# Shaping an antibody against a winged helix-turn-helix domain

The surface covered by the starting antibody centred on a target loop that presented a histidine, a leucine and a proline, flanked by charged helical side chains and a second, polar loop. The target was a winged helix-turn-helix domain-containing protein from Marinilabiliales, possibly a single domain of it, and the binder was an antibody Fv. All structures and binding effects described here were computed, not measured.

Target sequence: MMEKITQSEQIKKHLESGGTITALSALQIFGCMRLAARISELRKKDHLPIASRTVTNGDKRFSEYYLQHNLKTV

Starting Fv: VH: EVQLQQSGAELVKPGASVKLSCTASGFSLTSYSIHWVKQRPEKGLEWIGRINPKNGNTKYDPKFQDKATITADTSSNTAYLQLSSLTSEDTAVYYCAGARYNIFVYWGQGTTLTVSS VL: DIQMTQSPASLSASVGETVTITCRASGNIYSRVAWYQQKQGKSPQLLVYNADFLEDGVPSRFSGSGSGTQYSLKINSLQPEDFGSYYCQHTLNEPLTFGGGTKLEIK

Structure prediction before any mutation:
Amino acid sequence: MMEKITQSEQIKKHLESGGTITALSALQIFGCMRLAARISELRKKDHLPIASRTVTNGDKRFSEYYLQHNLKTV
Amino acid sequence: EVQLQQSGAELVKPGASVKLSCTASGFSLTSYSIHWVKQRPEKGLEWIGRINPKNGNTKYDPKFQDKATITADTSSNTAYLQLSSLTSEDTAVYYCAGARYNIFVYWGQGTTLTVSS
Amino acid sequence: DIQMTQSPASLSASVGETVTITCRASGNIYSRVAWYQQKQGKSPQLLVYNADFLEDGVPSRFSGSGSGTQYSLKINSLQPEDFGSYYCQHTLNEPLTFGGGTKLEIK
Repeated sequence: MMEKITQSEQIKKHLESGGTITALSALQIFGCMRLAARISELRKKDHLPIASRTVTNGDKRFSEYYLQHNLKTV
Repeated sequence: EVQLQQSGAELVKPGASVKLSCTASGFSLTSYSIHWVKQRPEKGLEWIGRINPKNGNTKYDPKFQDKATITADTSSNTAYLQLSSLTSEDTAVYYCAGARYNIFVYWGQGTTLTVSS
Repeated sequence: DIQMTQSPASLSASVGETVTITCRASGNIYSRVAWYQQKQGKSPQLLVYNADFLEDGVPSRFSGSGSGTQYSLKINSLQPEDFGSYYCQHTLNEPLTFGGGTKLEIK
């Protein structure tokens, strides 16, 4: 019997462990094609305190998501 | 419909104990931390403490640590607040609330406790 | 432990006005703030969480803002149903604390 964990739940667990995530790493790690949609779901349905920052590499700018400082378990 | 239903008003004498209840319907109690909040007339809101119903772990504001005991019974989907050695200072409305990440998403309707001789 | 200082304690305003309520935290709370409305005789209800996210069903005339230690709740174009008490609460760590509240009254 296989446990089924959604992309949103996988991303939630990753963020809760202190990880950060970008659209590229979401695709590479979780096969997630629409990170912004998953982040919106987590913010609205789970009240998850996800912050974002703009990161740059050369001329490219992209969002990196992480949980706010000092989270406690629910 | 998601709801936290609290037990009815209580009138008790000083020195007694009381146990207030908070029952979830429309969702499992284990999906949230259950917090208790005190409000006296024309006073603000005071956090008493909370329980994680999955594992029974509790935390209290130090002001209430010797006053309050929070428990949960997942089989009845109910959390409880027991208050001991009641005094007139315990006269208040008591709310239970379901929280995610310390955000109080659902609130019970409140239970009025009156401690009077 | 984080203390929340809320101002003003009371506020009189007319229907149609815009009001702002502020909270100051005693230390950085990293946008970990929620705002609640409590109408007379009712339980509190969540309005805003994580500083600027609006809870489902809350009218768009409510908005939250701020960062660091300073946070605000703004109510545009006040309606009769908006009068009541408002509380901020930090969500950062335990013990949780609330601001002292703001009673919003009709002028």

Residues are numbered sequentially along each chain, not by an antibody convention. Antibody residues are marked heavy or light, and unmarked residues belong to the target.

At the start, heavy CDR-H3 lay against the H47–P49 loop and reached E16 on a helix. The light chain approached the same loop and also touched R43, Q68 and H69. Each variant was built on the running best, initially this starting design.

## CDR-H3 and the light-chain contacts

The first mutation, light Y30L, replaced a CDR-L1 tyrosine that packed against Q68 and H69. The variant was predicted to bind on a par with the running best and was not kept. Leucine retained the Q68 contact and gave up H69, suggesting that the ring's extra reach added little in this setting.

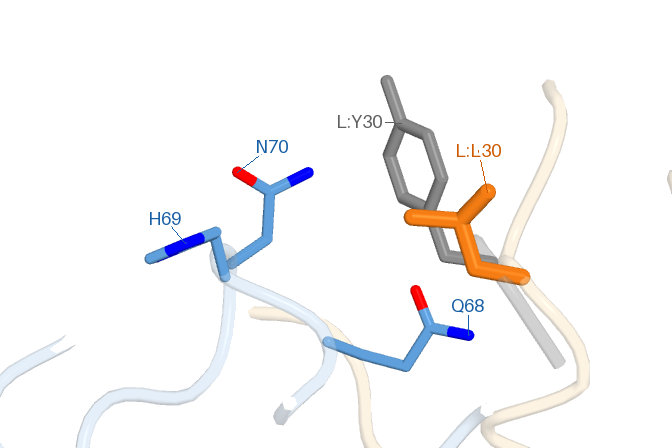
Light Y30L beside Q68, H69 and N70, with the old side chain in gray, the new one in orange and target residues in blue. The close-ups each come from a single predicted structure, whose polar contacts are dashed; the text counts only contacts that most of the models share.

Heavy Y101M changed a CDR-H3 tyrosine that hydrogen-bonded to E16 and rested on H47, L48 and P49. The computed verdict was strongly detrimental. No reliable binding pose emerged, so there were no new contacts to read. Methionine is hydrophobic but has neither a flat ring nor a hydroxyl, and the site probably relied on one or both.

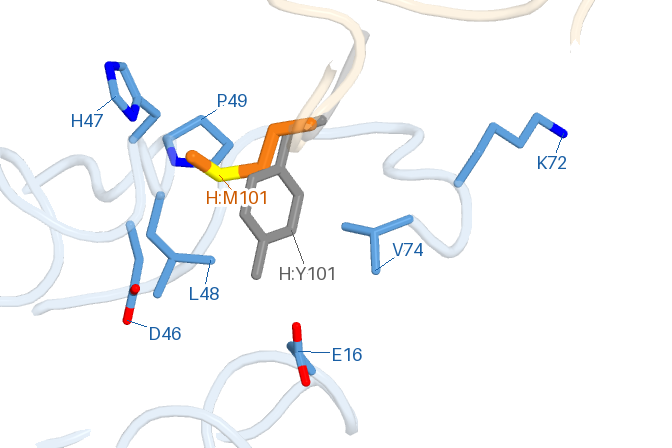
Heavy Y101M laid onto the earlier design's pose, near E16, H47, L48 and P49.

Heavy I103L altered a CDR-H3 residue that only grazed H47. The modelled complex appeared as stable as the running best, which stayed unchanged. Leucine, branching one carbon farther from the backbone, packed against H47, while heavy Y101 lost its own contact with that histidine. The gain and loss may have cancelled.

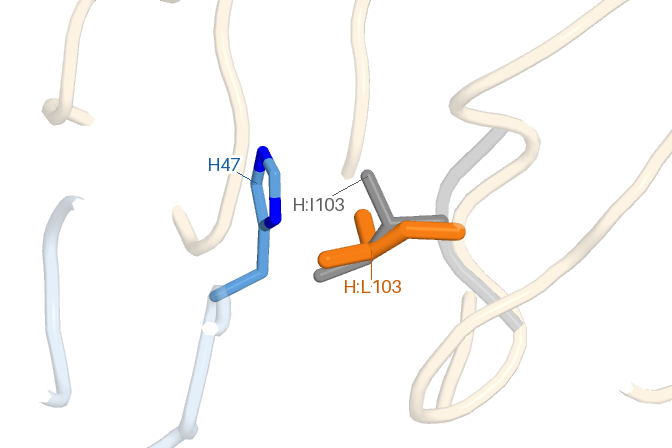
Heavy I103L next to H47.

The next variant combined heavy I103L with light Y30L/F53L, adding a change to the CDR-L2 phenylalanine that lay against R43. It was predicted to be a better binder and became the running best, with all three mutations carried forward.

Heavy L103 packed on H47, light L30 on Q68 and light L53 on R43, while light N50 lost its hydrogen bond to the H47 backbone. Two of these mutations had been neutral alone, but light F53L was never tried by itself. The gain could have come from that mutation or from the combination.

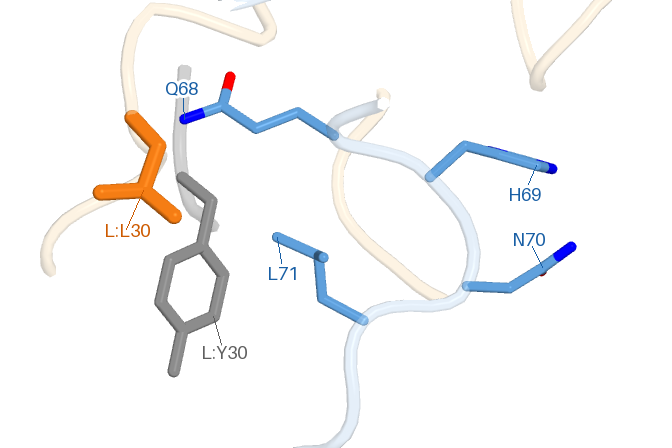
Light Y30L in the triple variant, with Q68, H69, N70 and L71.

Light L30Y restored tyrosine where leucine now contacted Q68. The prediction was detrimental, and leucine stayed. Tyrosine also packed on Q68, so the contacts did not explain the difference. Still, an exchange that had been neutral in the starting design mattered beside the other two leucines, a sign that a residue's value can depend on its background.

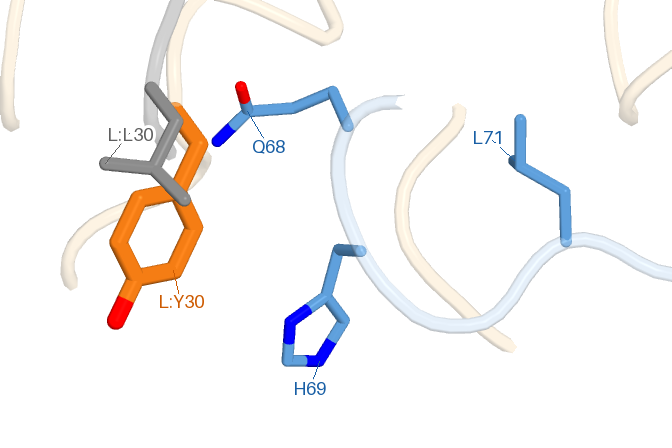
Light L30Y near Q68, H69 and L71.

Heavy R100M/Y101L/L103P rewrote much of CDR-H3. Heavy R100 had hydrogen-bonded to H47 and the K45 backbone and packed on D46 and H47. Heavy Y101 had bonded to E16 and touched L48, P49 and H69, and heavy L103 had rested on H47.

The modelled complex appeared far less stable than the running best, and the antibody found no dependable pose. The mutations removed hydrogen-bonding side chains and introduced a proline, which restricts the backbone. Their effects could not be separated, although losing the tyrosine had already been damaging by itself.

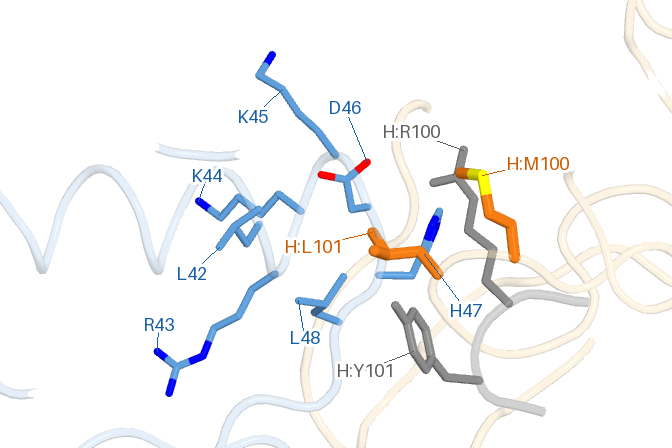
Heavy R100M/Y101L laid onto the earlier design's pose, beside K45, D46, H47 and L48.

Light L53E put a carboxylate in place of the leucine lying against R43. The variant was predicted to be a poorer binder and was set aside. Glutamate kept that packing and formed a salt bridge with K44, and light Y49 gained a contact with R43. The added contacts did not account for the loss. One possibility is that the salt bridge failed to repay the cost of stripping water from the charged groups.

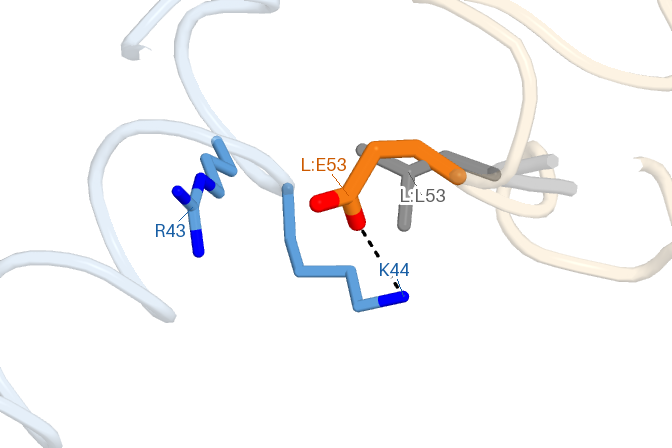
Light L53E facing R43 and K44.

## The heavy-chain loops

Heavy N102G removed the side chain of a CDR-H3 asparagine that made only marginal contact with H69. The computed effect was beneficial, and the variant became the running best. Glycine merely brushed V74, the last residue of the target chain, so direct contact was an unlikely explanation. It may have relieved crowding or allowed a more suitable backbone shape next to heavy Y101.

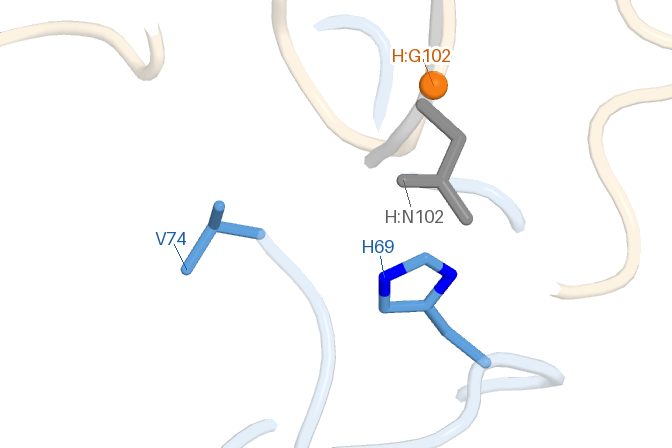
Heavy N102G with H69 and V74.

Heavy R50Y replaced a CDR-H2 arginine that packed against V74. The modelled complex appeared more stable, and this variant took over as the running best. Tyrosine packed on T73, while light E94 gained packing against K72 and a hydrogen bond to its backbone. A neutral ring probably seated the target's C-terminal tail better than a flexible, positive side chain, with the benefit reaching across to the light chain.

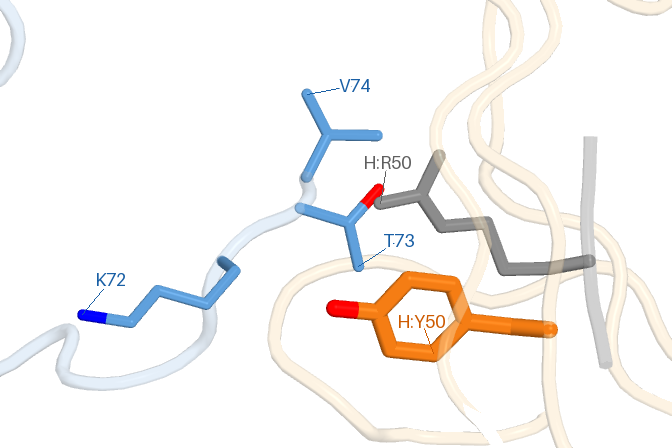
Heavy R50Y alongside K72, T73 and V74.

Heavy V105L lengthened a CDR-H3 side chain that already touched H47. The variant was predicted to bind better and became the running best. Leucine still packed on H47, light R32 gained a hydrogen bond to Q68, and light N50 gained contact with P49. Heavy R100 lost its hold on H47 and ended up near the like-charged K12. The larger side chain may have filled the space beside H47 more fully, shifting the fit enough to outweigh those costs.

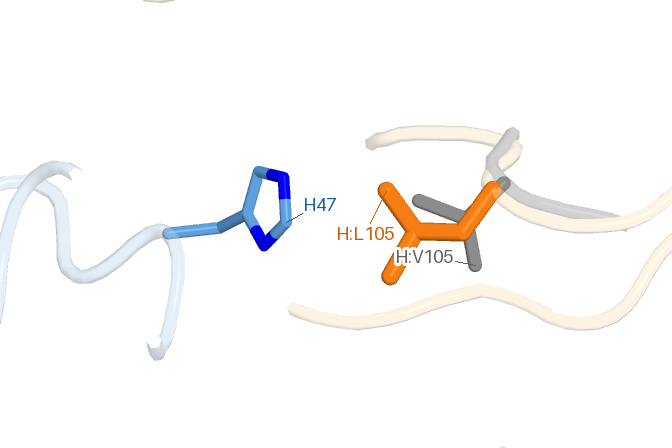
Heavy V105L against H47.

Heavy Y101R/L103K/L105Q changed both leucines on H47 together with the tyrosine. By then heavy Y101 bonded to E16, packed on L48, P49, L67, H69 and V74, and made a backbone-to-backbone hydrogen bond with V74.

The predicted effect was severely detrimental, and the antibody could not be placed on the target with confidence. Charged and polar side chains were probably poor substitutes on this largely nonpolar patch, even though arginine could in principle pair with E16. No single mutation could be assigned the blame.

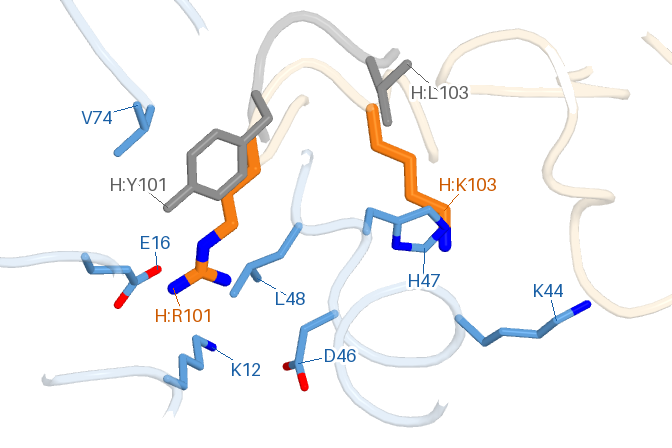
Heavy Y101R/L103K laid onto the earlier design's pose, near E16, H47, L48 and V74.

## Light-chain framework, CDR-L3 and CDR-H2

One variant joined heavy R100K to light Y49H/L92V. Heavy R100 sat near K12. Light Y49, a framework residue, packed on H47 and hydrogen-bonded to the backbones of R43 and K44. Light L92, in CDR-L3, packed on H69 and shared a backbone hydrogen bond with N70. The modelled complex appeared less stable than the running best, and the mutations were dropped.

The lysine only skimmed V74. The histidine packed on K44 and H47 but kept only the R43 hydrogen bond, and the valine held the N70 bond but lost H69. Elsewhere, light N50 left P49, while heavy S33 gained T73, light L54 gained K44 and light E55 packed on H47. Shorter side chains may have loosened the fit, but the three effects remained entangled.

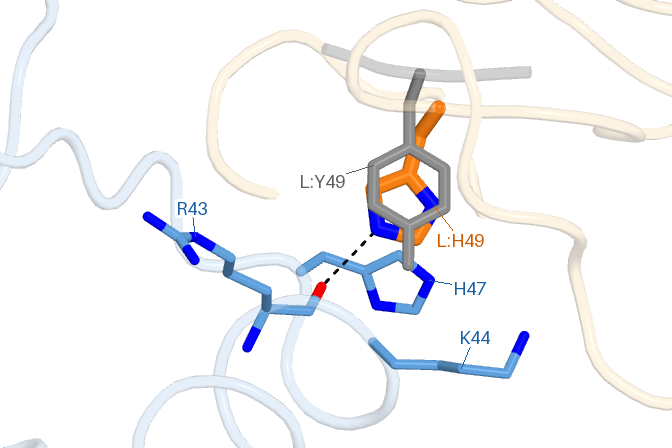
Light Y49H with R43, K44 and H47.

Light E94N shortened and neutralized a CDR-L3 glutamate that packed on L71 and K72 and hydrogen-bonded to the K72 backbone. It was predicted to be a far poorer binder. Asparagine made no lasting contact with the target. Heavy N52 also lost its hydrogen bond to T73, and heavy Y101 lost L67 and its backbone bond to V74. New contacts from heavy Y101 to H47 and light R32 to H69 evidently did not compensate. Glutamate's reach, and perhaps its charge, seemed to hold the tail where the heavy chain could grip it.

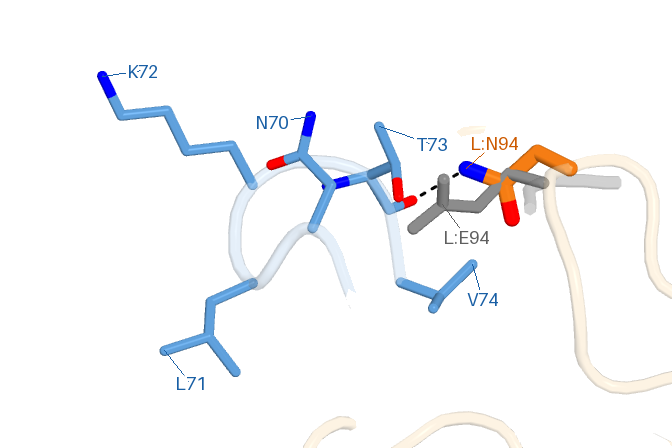
Light E94N beside the target segment from N70 to V74.

Heavy K59Y replaced a CDR-H2 lysine that scarcely reached K72. The computed effect was inconsequential, and the running best stood. Tyrosine packed on K72, heavy S33 on T73 and heavy Y101 on H47. However, heavy N52 lost its bond to T73, and heavy Y101 stopped packing on L67 and V74. The mutation apparently traded one set of contacts for another of similar worth.

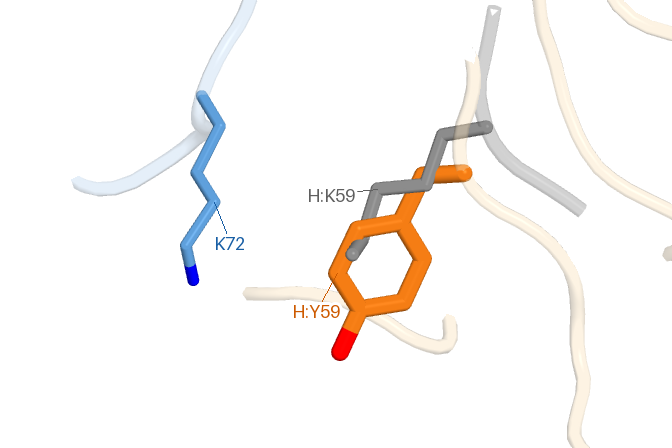
Heavy K59Y next to K72.

Heavy Y50K exchanged the ring on T73 for lysine. The modelled complex appeared far less stable than the running best. Lysine packed on V74, as the original arginine had, and hydrogen bonds were lost from heavy N52 to T73, heavy Y101 to V74 and light R32 to Q68. Both long, positive residues thus fared worse than tyrosine here, although charge and shape could not be told apart as causes.

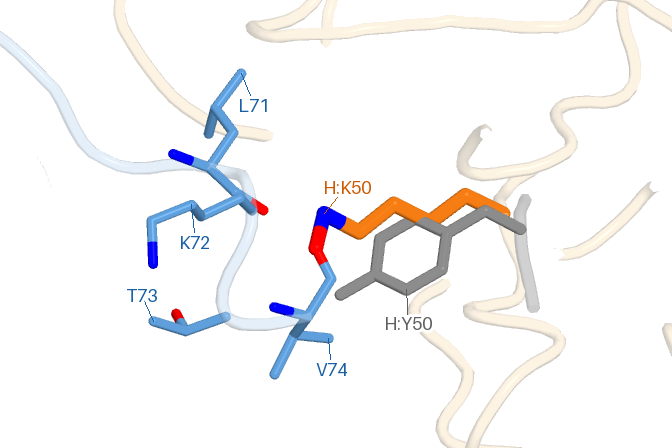
Heavy Y50K near L71, K72, T73 and V74.

## The interface as a whole

The best design carried heavy R50Y/N102G/I103L/V105L and light Y30L/F53L. It was predicted to bind far better than the starting antibody, with a confidently modelled interface.

Final Fv: VH: EVQLQQSGAELVKPGASVKLSCTASGFSLTSYSIHWVKQRPEKGLEWIGYINPKNGNTKYDPKFQDKATITADTSSNTAYLQLSSLTSEDTAVYYCAGARYGLFLYWGQGTTLTVSS VL: DIQMTQSPASLSASVGETVTITCRASGNILSRVAWYQQKQGKSPQLLVYNADLLEDGVPSRFSGSGSGTQYSLKINSLQPEDFGSYYCQHTLNEPLTFGGGTKLEIK

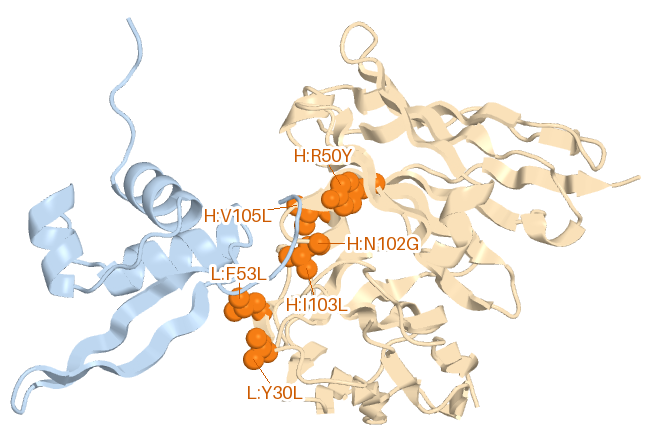
The whole final complex, with the target in pale blue, the binder in pale orange and the side chains that differ from the start as orange spheres.

The predictions favored a binder that held both the H47–P49 loop and the C-terminal tail. Tyrosine at heavy 101 linked them, packing on L48, P49 and V74 while bonding to E16. Around it, they favored glycine at heavy 102 and leucine against H47 at heavy 105. Leucines at heavy 103, light 30 and light 53 were favored as a set. On the tail, the preferred residues were a neutral aromatic at heavy 50 and glutamate at light 94, supported by the bond from heavy N52 to T73. Light Y49, R32 and L92 completed the grip, though none was varied alone.

The predictions argued against giving up the heavy 101 tyrosine, filling CDR-H3's packing positions with polar residues, placing a long positive side chain at heavy 50, or swapping light E94 for asparagine. An extra salt bridge at light 53 was also disfavored, and extra packing at heavy 59 brought no gain. They favored, above all, side chains that fitted locally while preserving their neighbors' hold on the loop and the tail.